Swaps in a minibinder against dihydroneopterin aldolase

The target was dihydroneopterin aldolase from Alphaproteobacteria.

Target sequence: MRDEGRSYQCLALRHLALEVRIGVNPAEKTAPQRVLVDVELMRGGGPFPAESLADCLDYDRVYRHLTESWPQRPHTELIEVLAEDLLAFCFEDPRVDACRVIITKPDIYGGRACPGIEVYRRRHG

Starting binder: SDYTKWFLLFKEDGKDYKIVVYFDPDEGEEIGEPFLLPSIDPFSDDDELVKVYTKEENEELRKILQ

In silico complex, binder last:
Amino acid sequence: MRDEGRSYQCLALRHLALEVRIGVNPAEKTAPQRVLVDVELMRGGGPFPAESLADCLDYDRVYRHLTESWPQRPHTELIEVLAEDLLAFCFEDPRVDACRVIITKPDIYGGRACPGIEVYRRRHG
Amino acid sequence: SDYTKWFLLFKEDGKDYKIVVYFDPDEGEEIGEPFLLPSIDPFSDDDELVKVYTKEENEELRKILQ
Repeated sequence: MRDEGRSYQCLALRHLALEVRIGVNPAEKTAPQRVLVDVELMRGGGPFPAESLADCLDYDRVYRHLTESWPQRPHTELIEVLAEDLLAFCFEDPRVDACRVIITKPDIYGGRACPGIEVYRRRHG
Repeated sequence: SDYTKWFLLFKEDGKDYKIVVYFDPDEGEEIGEPFLLPSIDPFSDDDELVKVYTKEENEELRKILQ
């Protein structure tokens, strides 16, 4: 998808809604709030040796991490900490060469405004 | 290349806008200079300066993005 001019594959999770304890504002610290999460996992350097069940399981591991662990997290103040946590989790799979994460808080201003963060990282090396 | 972008999506006059905040910890450029760029198309990577925010407005937006 990005940069290299080489073949790659991208697996995407779009608009996953989660209730997460996040934010620096006092009102945010009283209850979980809805966040929307997008994740793109990228594999470069084709041809790929397998388009196997392992790729599907890697997607499922990210989905389960988000749906099962994030709602249980203690309060996080800075949204970039959530993004970096997710990036680190995704990169535990050595087949992931790059990852793009988007997290938004759609409800915090009553629909008037939606703050968010977008992070793109390549694996080091 | 790698990046981190904070942003704010909002509606004004029935149109969707995006403000992207650029922060480069390696360059040392910091808040206090105009760098917020509202987007006319919320689905585009093309950001275009639509509104110039004051220093005070930039600082408020920064608090929102934390």

All structures and binding outcomes described here were predicted by computation, and none came from an assay.

The first mutant, bearing I40L, was predicted to engage the target about as tightly as its parent, the starting binder. Position 40 lay in a binder loop, where neither isoleucine nor leucine kept a lasting contact with the target. The binder shifted and brought its Phe43 against target Glu40 and Arg100, but to no net benefit, and the swap was not kept.

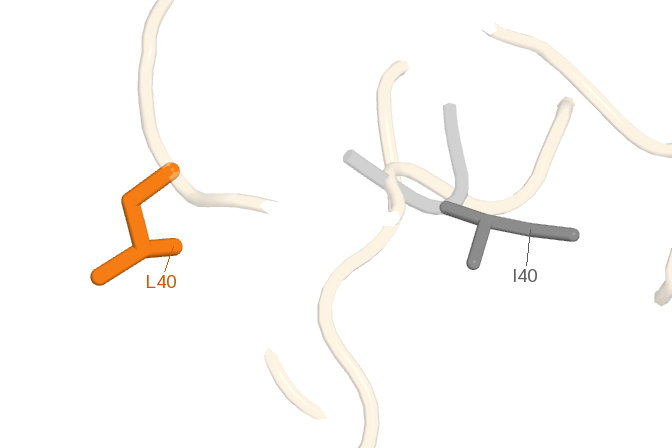
I40L, with the old binder laid onto the new pose, the old side chain gray and the new one orange; target residues, blue in close-ups, are too distant to appear here. The close-ups each come from a single predicted structure, whose polar contacts are dashed; the text counts only contacts that most of the models share.

Status of F7Q: predicted affinity fell far below the parent's. In the binder's first strand, Phe7 had rested against target Ile102, Thr104, Gly116, Ile117 and Glu118, with a backbone hydrogen bond to Gly116. The glutamine mutant could not be placed reliably on the target. A flexible polar amide was probably a poor substitute for a broad ring covering this partly hydrophobic patch of sheet. Phe7 stayed.

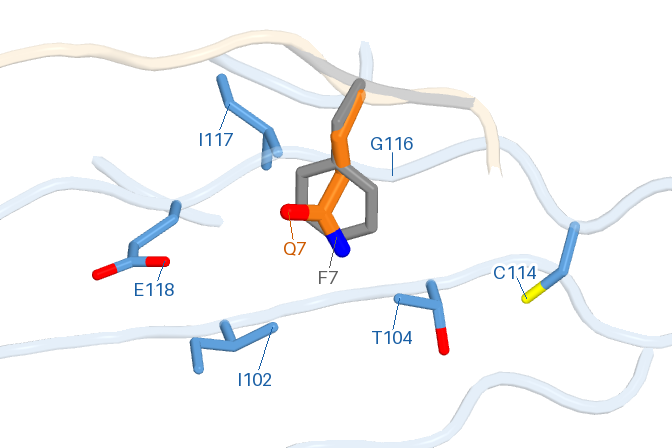
F7Q with target Ile102, Thr104, Cys114, Gly116, Ile117 and Glu118.

Incorporating Y3V and Q66R reduced the modelled affinity. Binder Tyr3 had hydrogen-bonded to target Glu118, lain against Glu118 and Tyr120, and paired its backbone with Tyr120, whereas the binder's terminal Gln66 had only grazed target Val24. No dependable pose emerged, and the pair was dropped. Losing the tyrosine's ring and hydroxyl seemed the likelier cause, though neither swap was tested alone.

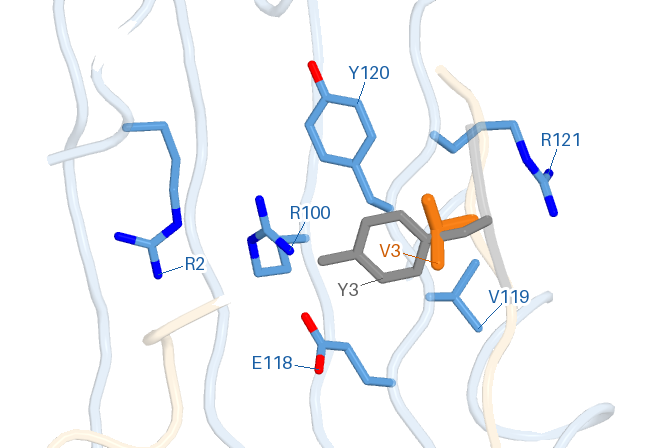
Y3V with nearby target residues, including Glu118, Val119, Tyr120 and Arg121.

For D2E, computed binding remained essentially unchanged from the parent. Binder Asp2, in the opening loop, had formed a salt bridge with target Arg122. In a shifted pose, the longer glutamate gave this up and hydrogen-bonded to target His124, while still touching Arg121 and bonding to the Arg122 backbone. One polar contact may have offset the other. The parent stood.

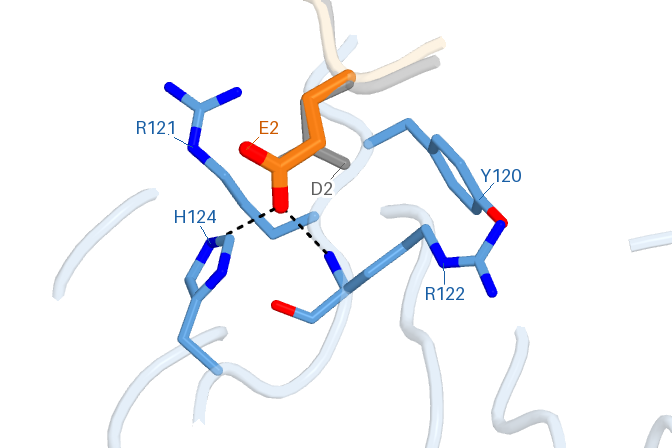
D2E with target Tyr120, Arg121, Arg122 and His124.

K5P on the target: a probable large impairment. Binder Lys5 had paired backbone to backbone with target Glu118, and with proline the model found no convincing placement. Proline lacks an amide hydrogen and fits poorly within a paired strand, so it likely disrupted the joining of the binder's first strand to the target's sheet. It was discarded.

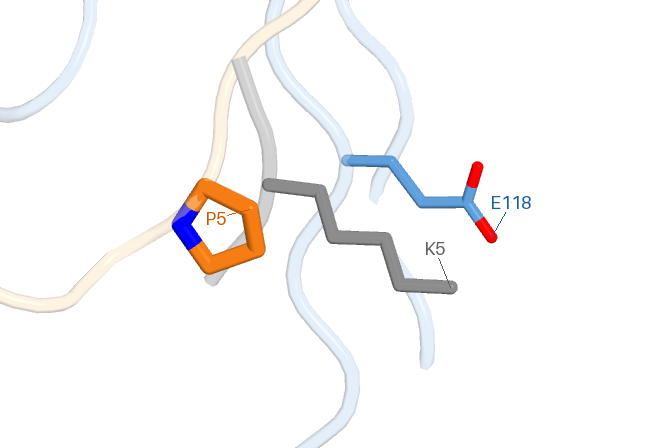
K5P with target Glu118.

The binder bearing S1D and W6Y was expected to hold the target about as tightly as the parent. Its Ser1 had only brushed target Tyr120 and Arg122, while Asp1 formed a salt bridge with Arg122. Binder Tyr6 lay against target Glu80 and Ile117, as the tryptophan had, and added a hydrogen bond to Glu80. However, the pose moved, binder Tyr3 and Thr4 lost their hydrogen bonds to target Arg121, and binder Phe7 left target Thr104. Gains and losses may have cancelled, and neither swap was kept.

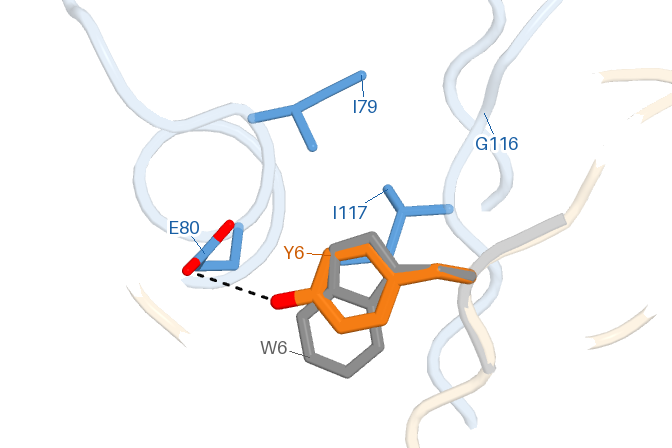
W6Y with target Ile79, Glu80, Gly116 and Ile117.

Status of F7K: computed affinity was sharply diminished versus the parent. The ring that had covered target Ile102, Thr104 and the neighbouring strand was gone, and no trustworthy pose remained. As with glutamine, this suggested that the patch needed a large nonpolar partner, and burying lysine's charge would add a further cost. The mutant was set aside.

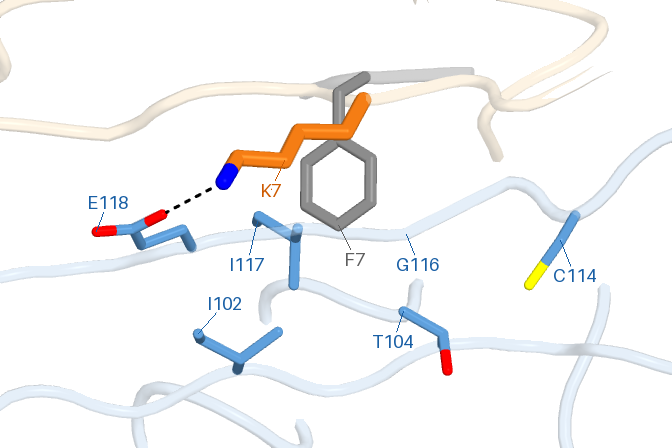
F7K with target Ile102, Thr104, Cys114, Gly116, Ile117 and Glu118.

Incorporating S1D and D2E did not appreciably alter predicted affinity. The pose shifted, and binder Asp1 settled against target Arg122 in a salt bridge. Binder Glu2 lacked the bridge that Asp2 had made, but retained contact with target Arg121 and the Arg122 backbone. The charge pair seemed simply to have moved along by one residue, and the parent was retained.

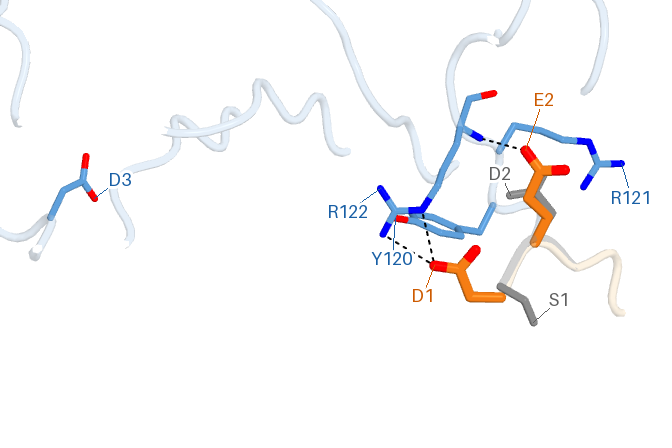
S1D and D2E with target Asp3, Tyr120, Arg121 and Arg122.

For E30Y with P38F, modelled binding improved relative to the parent. Neither binder position, 30 in the third strand or 38 in a loop, touched the target consistently before or after. The pose changed, and binder Trp6 gained contact with target Ile79. An indirect effect through the binder's own fold was plausible, but could not be assigned to either swap. This mutant became the parent.

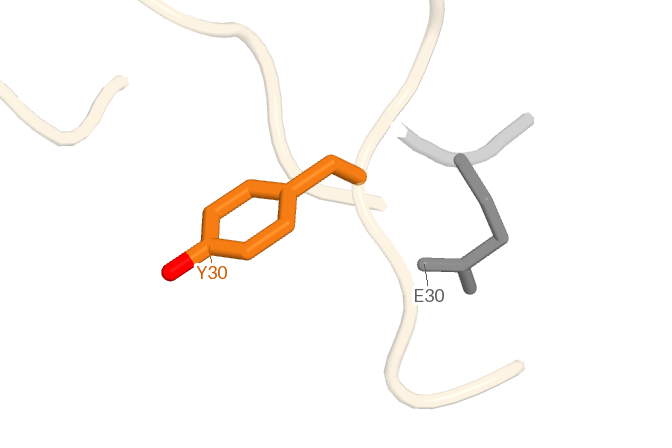
E30Y, with the old binder laid onto the new pose and no target residue near enough to draw.

P34L on the target: a probable large improvement. Like the proline before it, Leu34 in the binder's third strand made no stable target contact. Elsewhere, binder Trp6 traded its contact with target Ile79 for a hydrogen bond to Glu80, binder Phe7 reached target Pro115, and binder Lys18 formed a salt bridge with target Glu118. Removing a proline may have made the binder's sheet more regular and so positioned these residues better. The swap was carried forward.

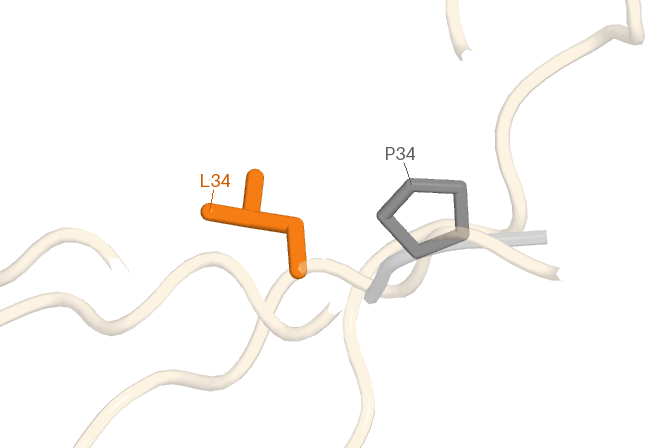
P34L, with the old binder overlaid on the new pose and no target residue within range.

The mutant bearing I40L, now made from the new parent, was predicted to bind about as tightly as that parent. Once again neither side chain had a persistent target contact from this loop, consistent with a conservative change outside the interface. Binder Ile40 stayed.

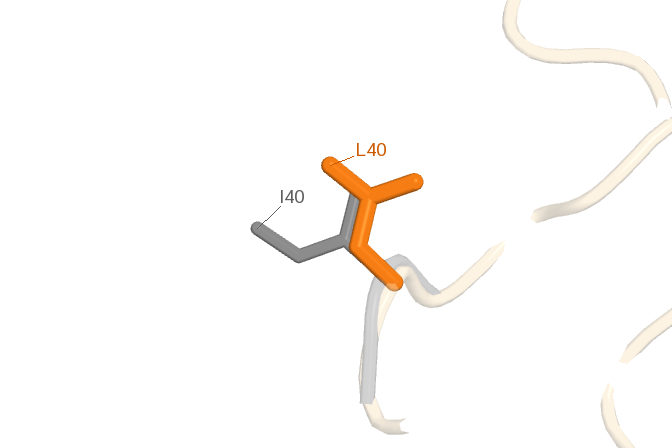
I40L, with no target residue close enough to show.

Status of S1F with K11E: expected affinity diminished versus the parent. Binder position 1 only skimmed the target as either residue, and position 11 made only glancing contact with target Arg112 whatever its charge. Binder Leu9 and Pro42 gained contacts with target Cys114 and Ile102, respectively. Meanwhile, binder Phe7 lost target Pro115, binder Lys18 lost its bridge to target Glu118, and binder Gln66 lost a backbone hydrogen bond to target Lys105. The swapped residues' own contacts did not explain the decline, and both swaps were dropped.

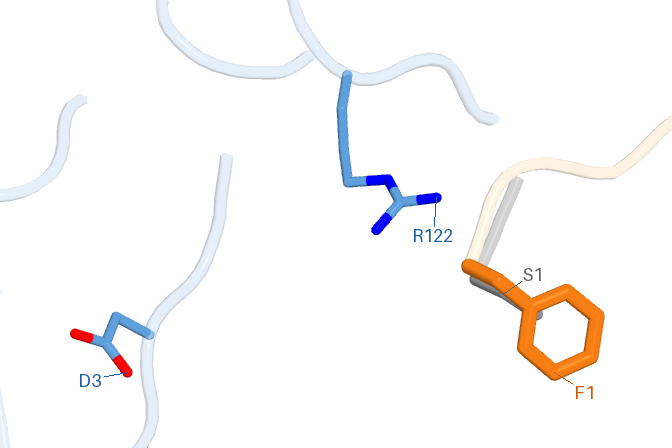
S1F with target Asp3 and Arg122.

Incorporating F43Y left computed affinity about where it was. From its binder loop, Phe43 had nestled among target Arg14, Asp38, Glu40, Arg100 and Ile102, and tyrosine kept only the arginines. The salt bridges from binder Lys18 and Asp41 to target Glu118 and Arg14 also disappeared, as did the contact of binder Phe7 with target Pro115. These losses were not reflected in the outcome, which suggested that none was essential. The parent stood.

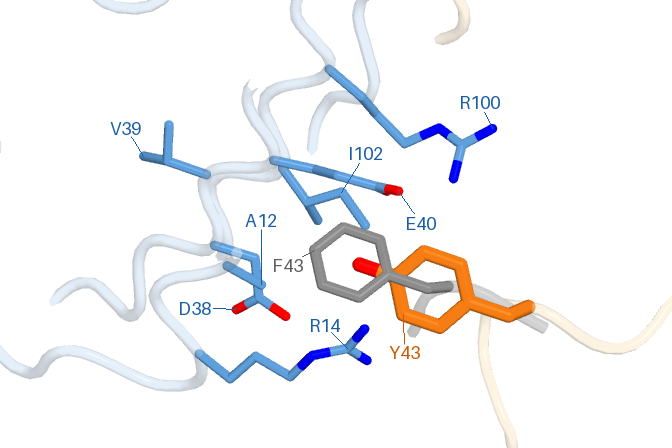
F43Y with target Ala12, Arg14, Asp38, Val39, Glu40, Arg100 and Ile102.

For E27L with N58T, predicted binding improved over the parent. Position 27 lay in a binder loop and position 58 in its helix, and neither had sustained contact with the target before or after. The only contact change was the loss of the backbone hydrogen bond from binder Gln66 to target Lys105, so the interface offered no explanation. Both swaps entered the parent, their separate contributions unknown.

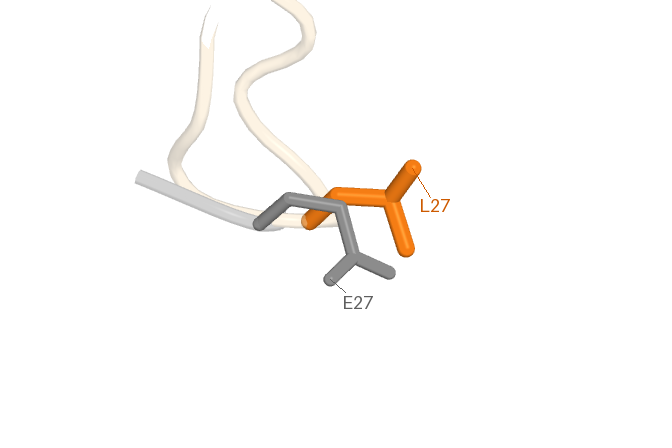
E27L, with no target residue near enough to appear.

K5H on the target: a probable wash. Binder His5 made the same backbone pairing with target Glu118 as lysine had. Together with the proline result, this implied that the position mattered mainly for its backbone. Lysine was retained.

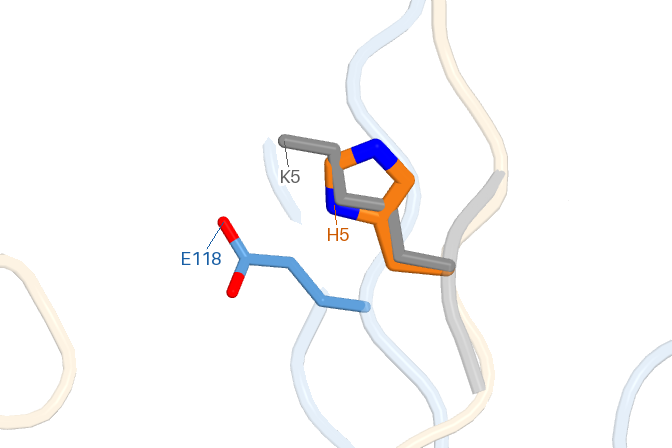
K5H with target Glu118.

The binder bearing F7Q and L9E was modelled as engaging the target less tightly than the parent. Its Gln7 still touched target Gly116 and kept the backbone bond there, but lost the ring's contacts with target Ile102, Thr104, Pro115, Ile117 and Glu118. Binder Glu9 preserved leucine's backbone bond to target Cys114, while binder Leu8 lost contact with that cysteine and binder Lys18 lost its salt bridge. Strand pairing alone apparently could not make up for the missing ring, in line with the earlier F7Q mutant, although L9E may have contributed. The pair was rejected.

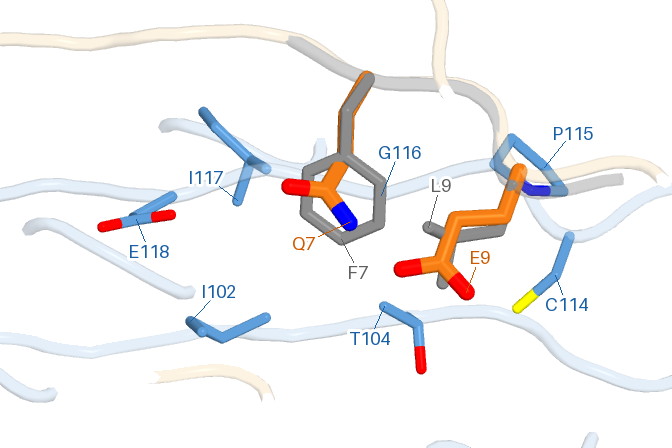
F7Q and L9E with target Ile102, Thr104 and Cys114 through Glu118.

The best design overall carried E27L, E30Y, P34L, P38F and N58T. It was predicted to bind far better than the starting binder, and its interface was modelled with confidence.

Final binder: SDYTKWFLLFKEDGKDYKIVVYFDPDLGEYIGELFLLFSIDPFSDDDELVKVYTKEETEELRKILQ

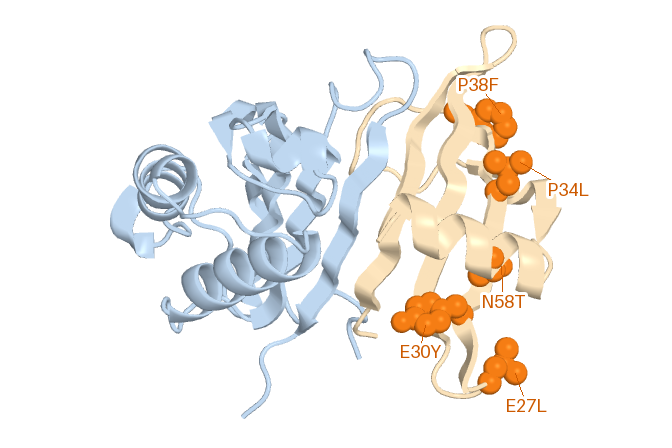
The whole final complex, with the target pale blue, the binder pale orange and the side chains that differ from the start as orange spheres.

The predictions favored a binder strand running along the target's sheet, with the backbones of binder residues 3, 5, 7 and 9 paired to target Tyr120, Glu118, Gly116 and Cys114. On that strand they favored a large nonpolar ring at 7 and probably tyrosine at 3, and accepted tryptophan or tyrosine at 6 and lysine or histidine at 5. Around it, an acidic residue at binder position 2 suited the region of target Arg122, an aromatic at binder position 43 rested on target Arg14 and Arg100, and binder Lys18 and Asp41 supplied salt bridges that appeared dispensable.

The predicted gains all came from swaps outside the interface, mostly to hydrophobic or aromatic side chains, and the largest came from replacing a proline in a binder strand. The predictions argued against proline in the pairing strand, against glutamine or lysine at binder position 7 and, less certainly, against trimming binder Tyr3 or combining S1F with K11E.